Nanobody variants against a Nitrospinota AIG2-like protein

A phenylalanine on a loop of the target stood out in this site, surrounded by side chains from the nanobody's CDR1, CDR2 and framework. The target was a gamma-glutamylcyclotransferase AIG2-like domain-containing protein from Nitrospinota, or possibly one domain of it. All structures and binding effects described here were predicted by computation, and none was measured.

Target sequence: MANMINFFTYGELMNPKVMEEHGLQYNALFCVSLSAWRLVFNKIPFEENAPPELGLANIVPSQNGLGMMEGVLYEMDERYLPQLDELHRSPKEYQRKTMRFTKHDFTSISGFVYVAREGTTSDNLRPSKAILQKIRSAKKNMQMLYFSRLMNMPTYD

Starting nanobody: EVQLVESGGGLVQPGGSLTLSCAASGSNFIFATMAWYRQAPGKKRELVAGIMGAYYTKYMDSVKGRFTISRDNAKNSVYLQMNSLRAEDTAVYYCTAIAFDLRDLVNSDYWGQGTLVTVSS

Co-folded model of the target and the binder:
């Protein structure tokens, strides 16, 4: 079998059209859950002249460990890993971490996720409407309760 | 170190009831997802019921309406109330958990040793 990787994403890349726009191919995708982590928008943008209140997607441990979040897991050829690293400015801005994710049948699967590096985040940042719109377009891949939380996030614009 | 200890299995007549319990222990761990699987001789292991986060539950179709999963977070315990038992429910029942390790912030899955449920006249 080809050397496959499992890439978990919680931001714009949850939209398969965004994957396609970057020339990233995958063999399969499905919704998975990640326990004890939560989605935030506290990552400082890569470019210095970005809007000062804008935050990029990131994940942090949930309070008390009982939270959960959802995202898309892509099964893809490891040849695309350098492109994924470049998109995330890894390892300078985001770092890869290996985690276990829960499929809808409660079985687990290992994969990797990008988490913002220490020193690249700031409090009180907000996502843009555009970022949230792309994330919200993956609604069919999410549980209804999780999607409702995403619909209520404030934006900077 | 994580340990999952099942109890409550045994022999029961068709139409009877059993409650399975699973106590999870481990310093520095949070047990966010817990589930029950079962395996009958010669069959694949299958999800019976699961509970994720605070309130999300799922049941296999053949047990819906008869089995109820619940948890007590203060005791790190999960329960399976099994009513209207049938011969086809005979299996070894396994407790499972996905636990969050507070020290390295990584999730891992764990399995108990299993408890036998026999439904027979």
């Amino acid at each position: 079998m080809a050397n496959m990787i499992n890439f978990f994403t919680y931001g714009e890349l949850m939209n398969p059209k965004v994957m396609e726009e970057h020339g990233l191919q995958y063999n399969a995708l499905f919704c998975v859950s990640l326990s004890a982590w939560r989605l935030v928008f506290n990552k400082i943008p890569f470019e210095e002249n970005a809007p000062p209140e804008l935050g990029l997607a990131n994940i942090v441990p949930s309070q008390n460990g009982l939270g959960m979040m959802e995202g898309v897991l892509y099964e893809m050829d490891e040849r695309y890993l350098p492109q994924l690293d470049e998109l995330h400015r890894s390892p300078k801005e985001y770092q890869r971490k290996t985690m276990r994710f829960t499929k809808h049948d409660f079985t687990s699967i290992s994969g990797f996720v990008y988490v913002a590096r220490e020193g690249t985040t700031s409090d009180n940042l907000r996502p843009s409407k555009a970022i949230l719109q792309k994330i919200r377009s993956a609604k069919k891949n999410m549980q209804m309760l999780y999607f409702s939380r995403l619909m209520n996030m404030p934006t900077y614009d | 170190e994580v340990q999952l200890v099942e109890s409550g299995g045994g022999l029961v007549q068709p139409g009877g009831s059993l409650t399975l319990s699973c106590a999870a222990s481990g310093s520095n761990f949070i047990f966010a997802t817990m589930a029950w699987y079962r395996q009958a001789p010669g069959k694949k292991r299958e999800l019976v019921a699961g509970i994720m986060g605070a309130y999300y539950t799922k049941y296999m179709d053949s047990v819906k309406g008869r089995f109820t999963i619940s948890r007590d977070n203060a005791k790190n315990s999960v329960y399976l109330q099994m009513n209207s038992l049938r011969a086809e429910d005979t299996a070894v029942y396994y407790c499972t958990a996905i636990a969050f390790d507070l020290r390295d912030l990584v999730n891992s899955d764990y399995w108990g040793q299993g408890t036998l449920v026999t439904v027979s006249s």

Residues were numbered sequentially along each chain, without an antibody numbering scheme. At the start, that phenylalanine, target Phe106, lay against binder Thr33, Leu47, Met52, Tyr56 and Lys58. In CDR3, binder Phe100 and Leu105 covered target Trp37 and Pro61, binder Asn107 hydrogen-bonded to the backbone of target Ser35, and binder Asp109 formed a salt bridge with target Arg100. Every edit was made in the binder, and each variant was built on and compared with the best design so far.

T33V, in CDR1, was predicted to be neutral. The threonine had hydrogen-bonded to target Ser35 and rested against target Phe106. Valine, similar in shape but lacking the hydroxyl, kept only the contact with the ring. The hydrogen bond therefore seemed to add little net benefit, and Thr33 stayed.

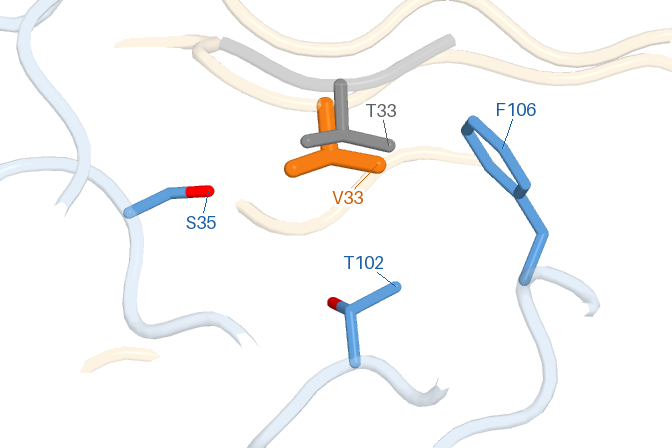
T33V with target Ser35, Thr102 and Phe106, showing the old side chain in gray, the new one in orange and target residues in blue. Here and below, any dashes link polar atoms that lie close in one sampled model; the text follows the consensus of the predictions, so the two can differ.

M52V, in CDR2, was predicted to weaken binding. Methionine had reached target Ser33, Met68 and Phe106. The valine variant could not be placed reliably on the target, so its contacts were unknown, but valine may have been too short to span this largely nonpolar patch.

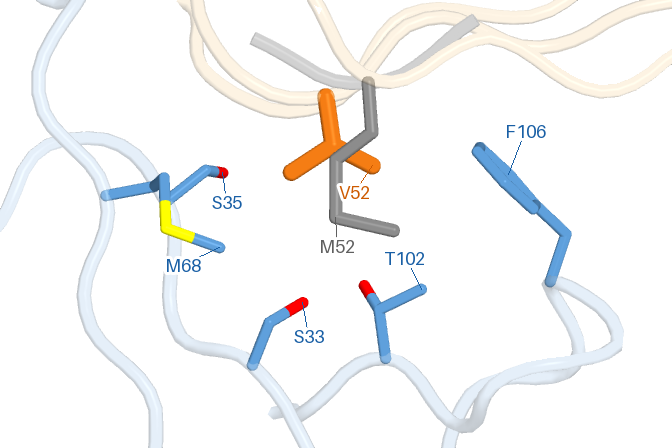
M52V with target Ser33, Met68 and Phe106.

With M52I, predicted affinity was about unchanged. Isoleucine gave up target Ser33 but still touched target Met68 and Phe106, while binder Asn107 gained contact with target Arg100. Taken with the valine result, this suggested that the position needed enough hydrophobic bulk and could tolerate branching. Met52 was retained.

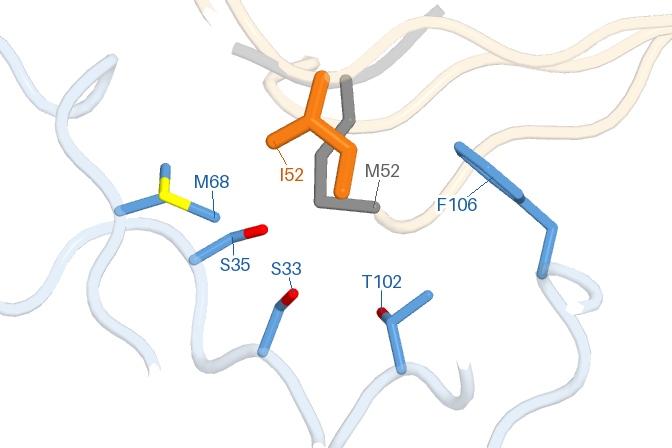
M52I with target Ser33, Met68 and Phe106.

N107E, in CDR3, was predicted to be strongly deleterious. Asparagine had hydrogen-bonded to the backbone of target Ser35, in a strand, and no dependable complex emerged with glutamate. A longer, charged side chain that cannot donate a hydrogen bond was plausibly a poor partner for that backbone.

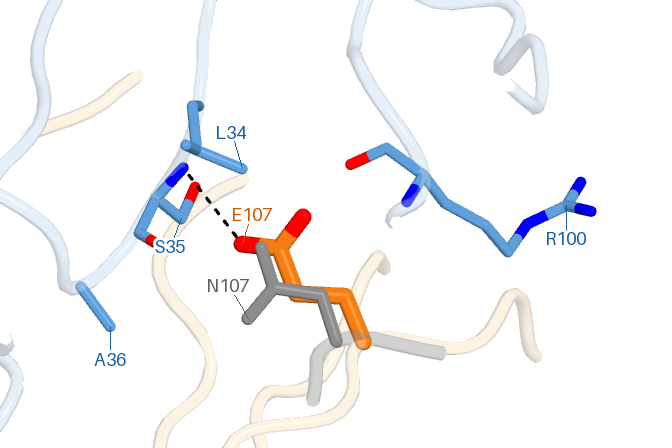
N107E with target Leu34, Ser35, Ala36 and Arg100.

G50V, in CDR2, lowered predicted affinity sharply. Glycine had only grazed target Phe106, and the valine variant's binding mode was uncertain. One possibility was that the absence of a side chain left room for the target ring and the binder residues around it.

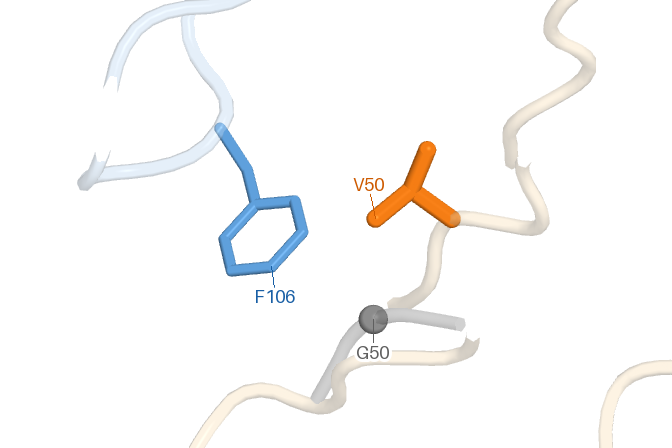
G50V with target Phe106.

F100L, in CDR3, was predicted to strengthen binding greatly. Leucine touched the same target residues as phenylalanine had: Ala36, Trp37 and Pro61. Elsewhere, binder Ala32 reached target Ala36, the backbone of binder Asp104 hydrogen-bonded to target Lys97, and binder Val106 met target Met99. Binder Lys58 lost its hydrogen bond to the backbone of target His104, and binder Asp109 lost its packing against target Arg100 but kept the salt bridge. The smaller side chain may have let CDR3 settle more closely along the target. This variant became the best design so far.

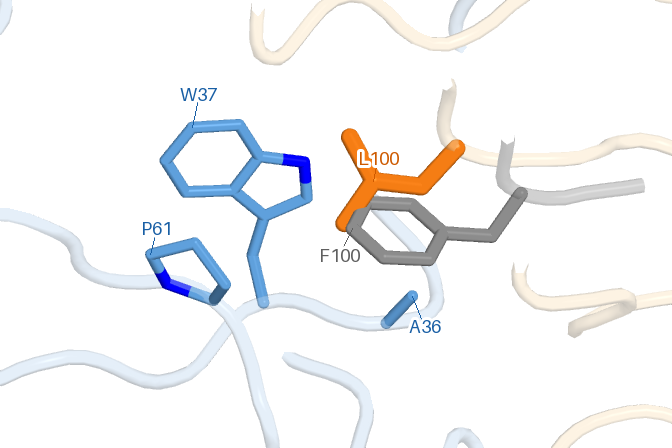
F100L with target Ala36, Trp37 and Pro61.

The A32L variant, edited in CDR1, was predicted to bind much more weakly. Alanine had fitted against target Ser35 and Ala36, whereas leucine yielded no trustworthy model of the complex. A space that accepted a methyl group was probably too tight for leucine.

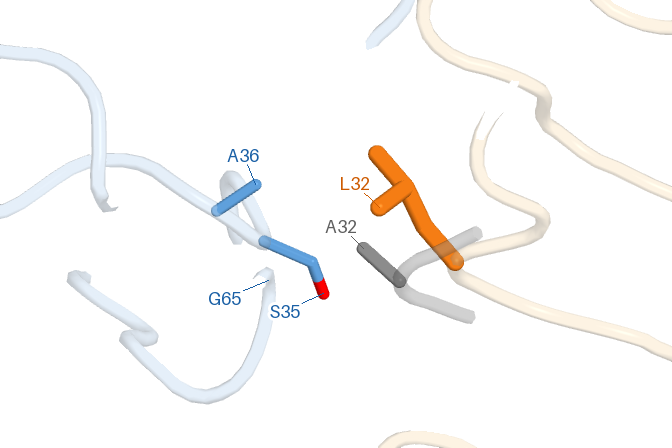
A32L with target Ser35, Ala36 and Gly65.

L100I was predicted to be deleterious. Isoleucine kept target Ala36 and Trp37 but lost Pro61, which binder Leu102 touched instead. Binder Thr33 and Met52 gained contacts with target Ser35, while binder Ile30 left target Gly65, and binder Tyr37 and Leu47 lost their contacts with target Phe106. Branching nearer the backbone apparently suited this patch less well, and Leu100 stayed.

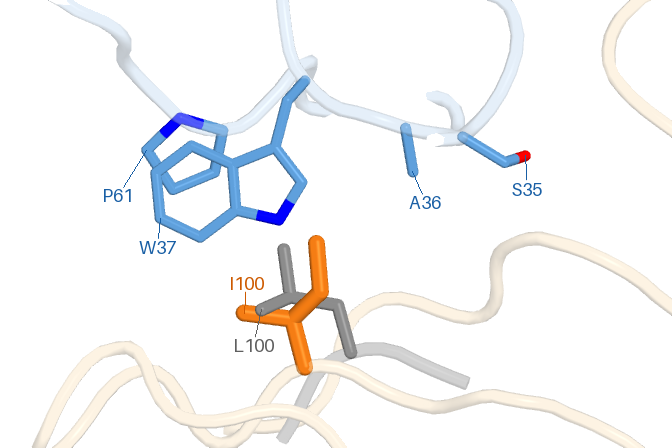
L100I with target Ser35, Ala36, Trp37 and Pro61.

D109E, in CDR3, increased predicted affinity. Like aspartate, glutamate formed a salt bridge with target Arg100 and a hydrogen bond with target Ser108. Binder Leu105 gained a backbone hydrogen bond to target Lys97 and left target Pro61, binder Met52 traded target Thr102 for Ser35, and binder Tyr37 lost its hydrogen bond to the backbone of target Phe106. The extra methylene may have allowed the same polar pairing with less strain, though the contacts did not settle the cause. The edit was carried forward with F100L.

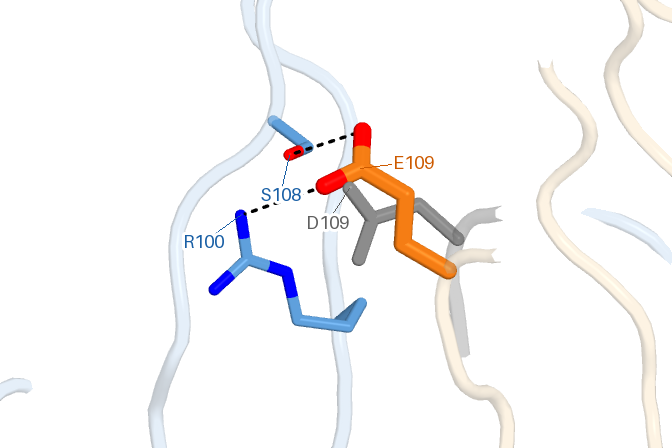
D109E with target Arg100 and Ser108.

N107M was predicted to weaken binding substantially. In the best design so far, binder Asn107 lay against target Leu34 and Met99, hydrogen-bonded to target Trp37 and the Ser35 backbone, and paired backbone to backbone with target Arg100. Methionine touched target Leu34, Trp37 and Met99, but the side-chain hydrogen bonds vanished and the backbone pairing moved to target Thr98. Other CDR3 contacts with target Ala36, Lys97 and Met99 also went. Nonpolar packing seemed unable to replace the amide.

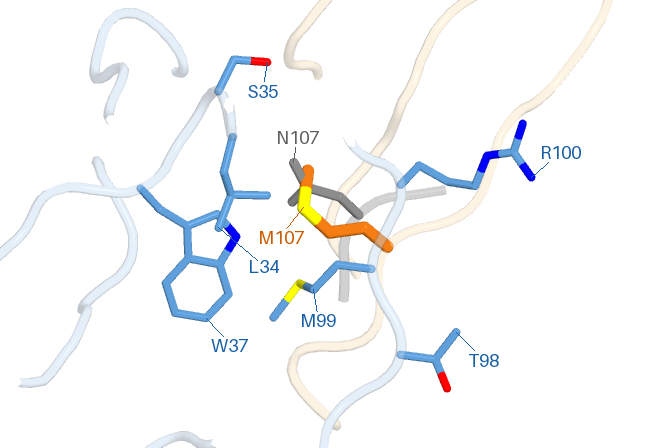
N107M with target Leu34, Ser35, Trp37, Thr98, Met99 and Arg100.

For N107V, predicted affinity was far lower. Valine preserved the packing against target Leu34 and Met99 and the backbone pairing with target Arg100, but could not hydrogen-bond to target Ser35 or Trp37. Among other shifts, binder Leu105 lost its bond to target Lys97 and binder Val106 left target Met99. This pointed more directly to the amide's hydrogen bonds as an anchor for the loop.

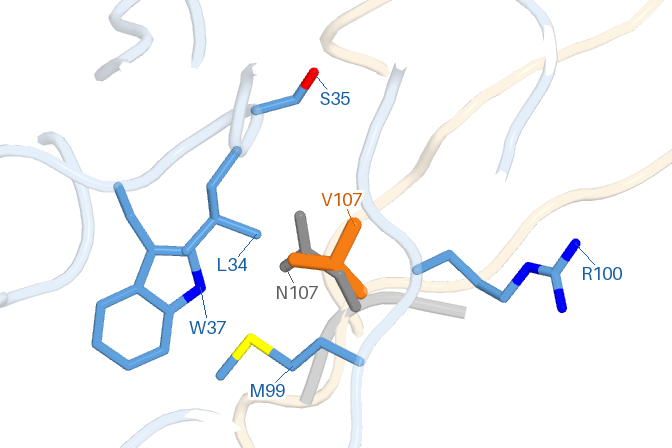
N107V with target Leu34, Ser35, Trp37, Met99 and Arg100.

L100I, now made alongside binder Glu109, was predicted to be strongly deleterious. Isoleucine again held target Ala36 and Trp37 and missed Pro61. Despite some new contacts in CDR1 and CDR2, binder Leu105 lost its bond to target Lys97, binder Val106 left target Met99, and binder Tyr56 left target Phe106. The preference for leucine in both backgrounds suggested that shape mattered beyond hydrophobicity.

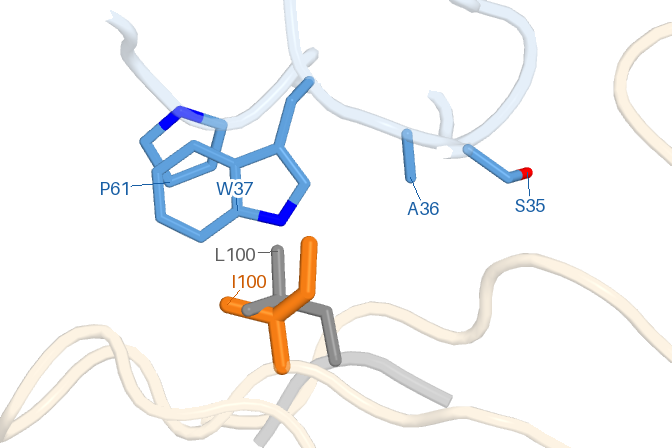
L100I with target Ser35, Ala36, Trp37 and Pro61.

N107Y caused a large decrease in predicted affinity. No reliable bound arrangement was obtained, but a bulky phenol was unlikely to reproduce the short amide's bonds to target Ser35 and Trp37. Acidic, aliphatic and aromatic replacements had all fallen well short of asparagine, which stayed.

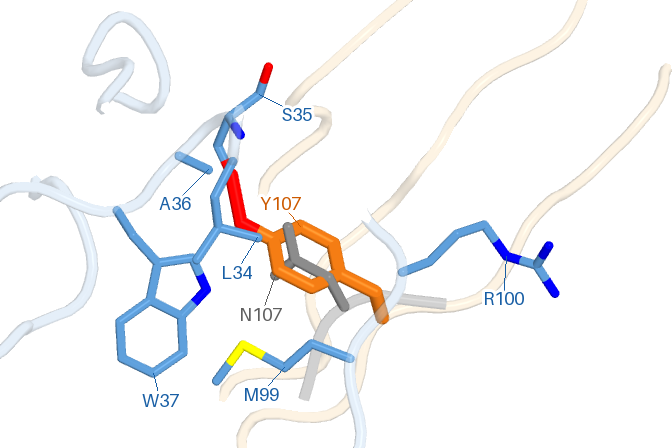
N107Y with target Leu34, Ser35, Trp37, Met99 and Arg100.

Y56L, in CDR2, was predicted to be neutral. Leucine leaned on target Phe106 as tyrosine had, while binder Met52 gained target Thr102 and binder Thr33 lost target Phe106. Nonpolar contact appeared sufficient here, with no evident need for the ring or its hydroxyl. Tyr56 was kept.

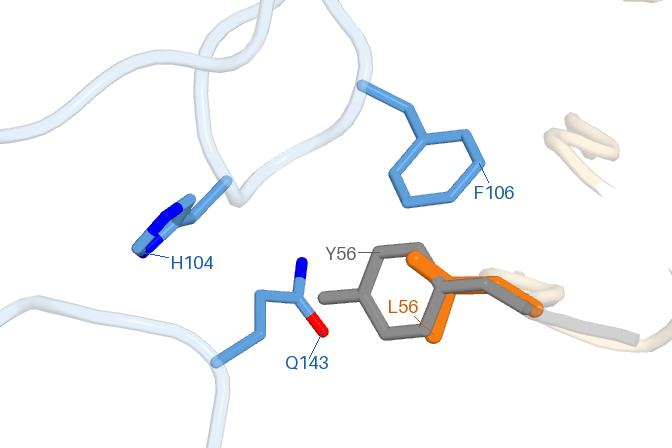
Y56L with target His104, Phe106 and Gln143.

G50V, repeated with binder Leu100 and Glu109 in place, was predicted to weaken binding greatly. This time the model showed valine pressed against target Phe106, which glycine had scarcely reached. Binder Leu105 regained target Pro61, but binder Thr33 lost target Phe106, and binder Met52 lost target Ser33 and Ser35. The added side chain seemed to make its contact at the expense of its neighbors.

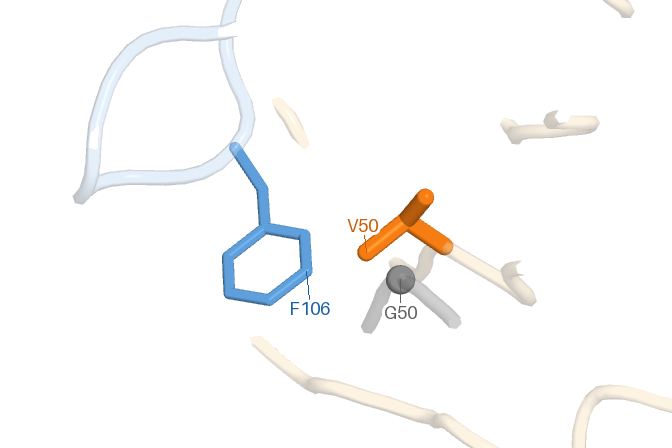
G50V with target Phe106.

The V106L variant, edited in CDR3, was predicted to bind far more weakly. Valine had rested on target Met99, whereas leucine only brushed target Lys97 and Thr98. Binder Asn107 also left target Met99, binder Leu100 left target Pro61, and binder Leu105 lost its bond to target Lys97. Gains elsewhere did not compensate, suggesting that the longer side chain unsettled CDR3 along this target strand.

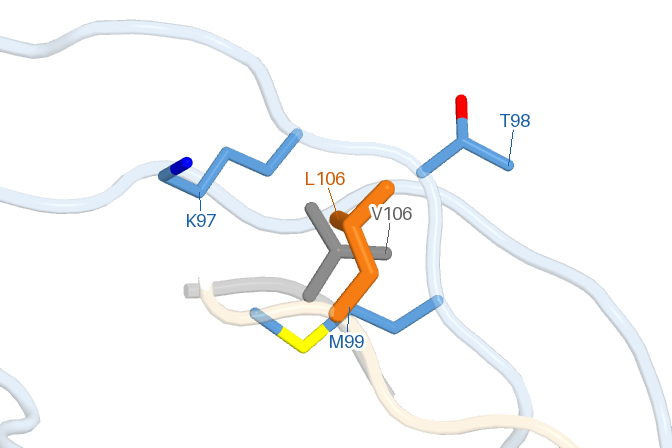
V106L with target Lys97, Thr98 and Met99.

L105N, also in CDR3, left predicted affinity about the same. Asparagine kept leucine's contact with target Trp37 and its backbone hydrogen bond to target Lys97, and also touched target Pro61. A backbone bond does not require a particular side chain, which may partly explain why a polar residue of similar size was tolerated. Leu105 remained.

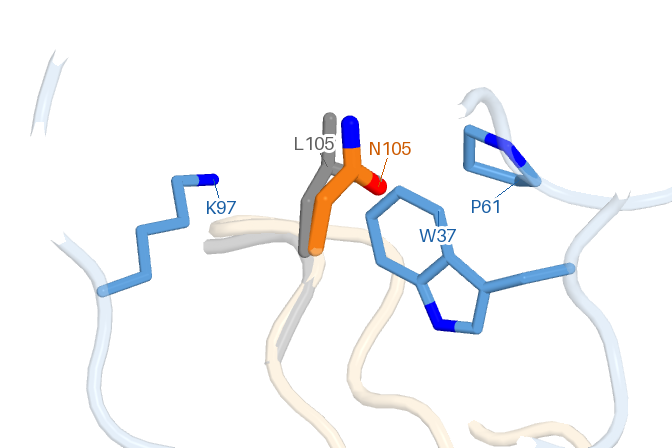
L105N with target Trp37, Pro61 and Lys97.

A32G was predicted to be beneficial. Alanine had sat against target Ser35 and Ala36, while glycine only skimmed target Ser35 and Gly65. Binder Ile30 now reached target Ala36 and Asn64, and binder Thr33 hydrogen-bonded to target Ser35 through its backbone instead of its side chain. Binder Met52 lost target Ser35, and binder Tyr56 lost target Phe106. Removing the methyl group may have let CDR1 draw closer, consistent with the penalty for leucine here. The edit was kept.

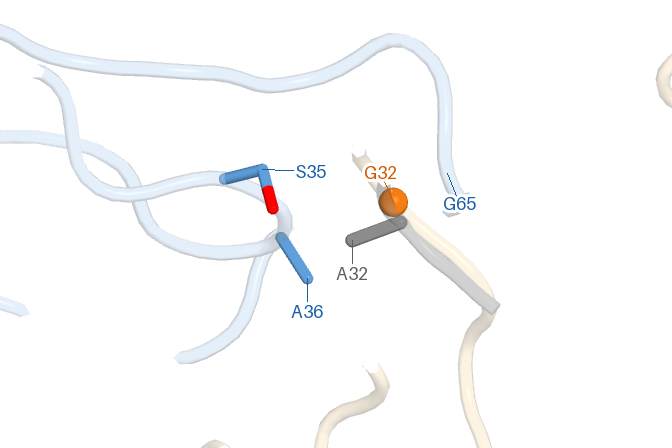
A32G with target Ser35, Ala36 and Gly65.

The best design overall carried A32G, F100L and D109E. It was predicted to bind far more tightly than the starting nanobody, and its interface was modelled with confidence.

Final nanobody: EVQLVESGGGLVQPGGSLTLSCAASGSNFIFGTMAWYRQAPGKKRELVAGIMGAYYTKYMDSVKGRFTISRDNAKNSVYLQMNSLRAEDTAVYYCTAIALDLRDLVNSEYWGQGTLVTVSS

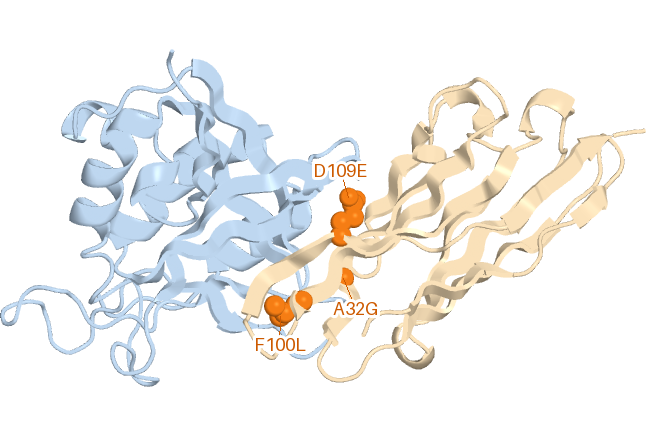
The whole final complex, with the target in pale blue, the binder in pale orange and the side chains that differ from the start as orange spheres.

The predictions favored a CDR3 fitted closely to the target's strands. Binder Asn107 appeared central, with a short amide bonding to target Trp37 and the Ser35 backbone. Around it, they favored leucine at binder position 100 against target Ala36, Trp37 and Pro61, a compact valine at binder position 106 against target Met99, and glutamate over aspartate at binder position 109, facing target Arg100 and Ser108.

In CDR1 and CDR2, the predictions favored glycine at binder position 32 beside target Ser35, glycine at binder position 50 beside target Phe106, and methionine or isoleucine at binder position 52, bridging target Met68 and Phe106. Binder positions 33, 56 and 105 each tolerated the one substitution tried. The binder changes to avoid, on these predictions, were added bulk at 32, 50 or 106, shortening to valine at 52, phenylalanine or isoleucine at 100, and loss of the amide at 107.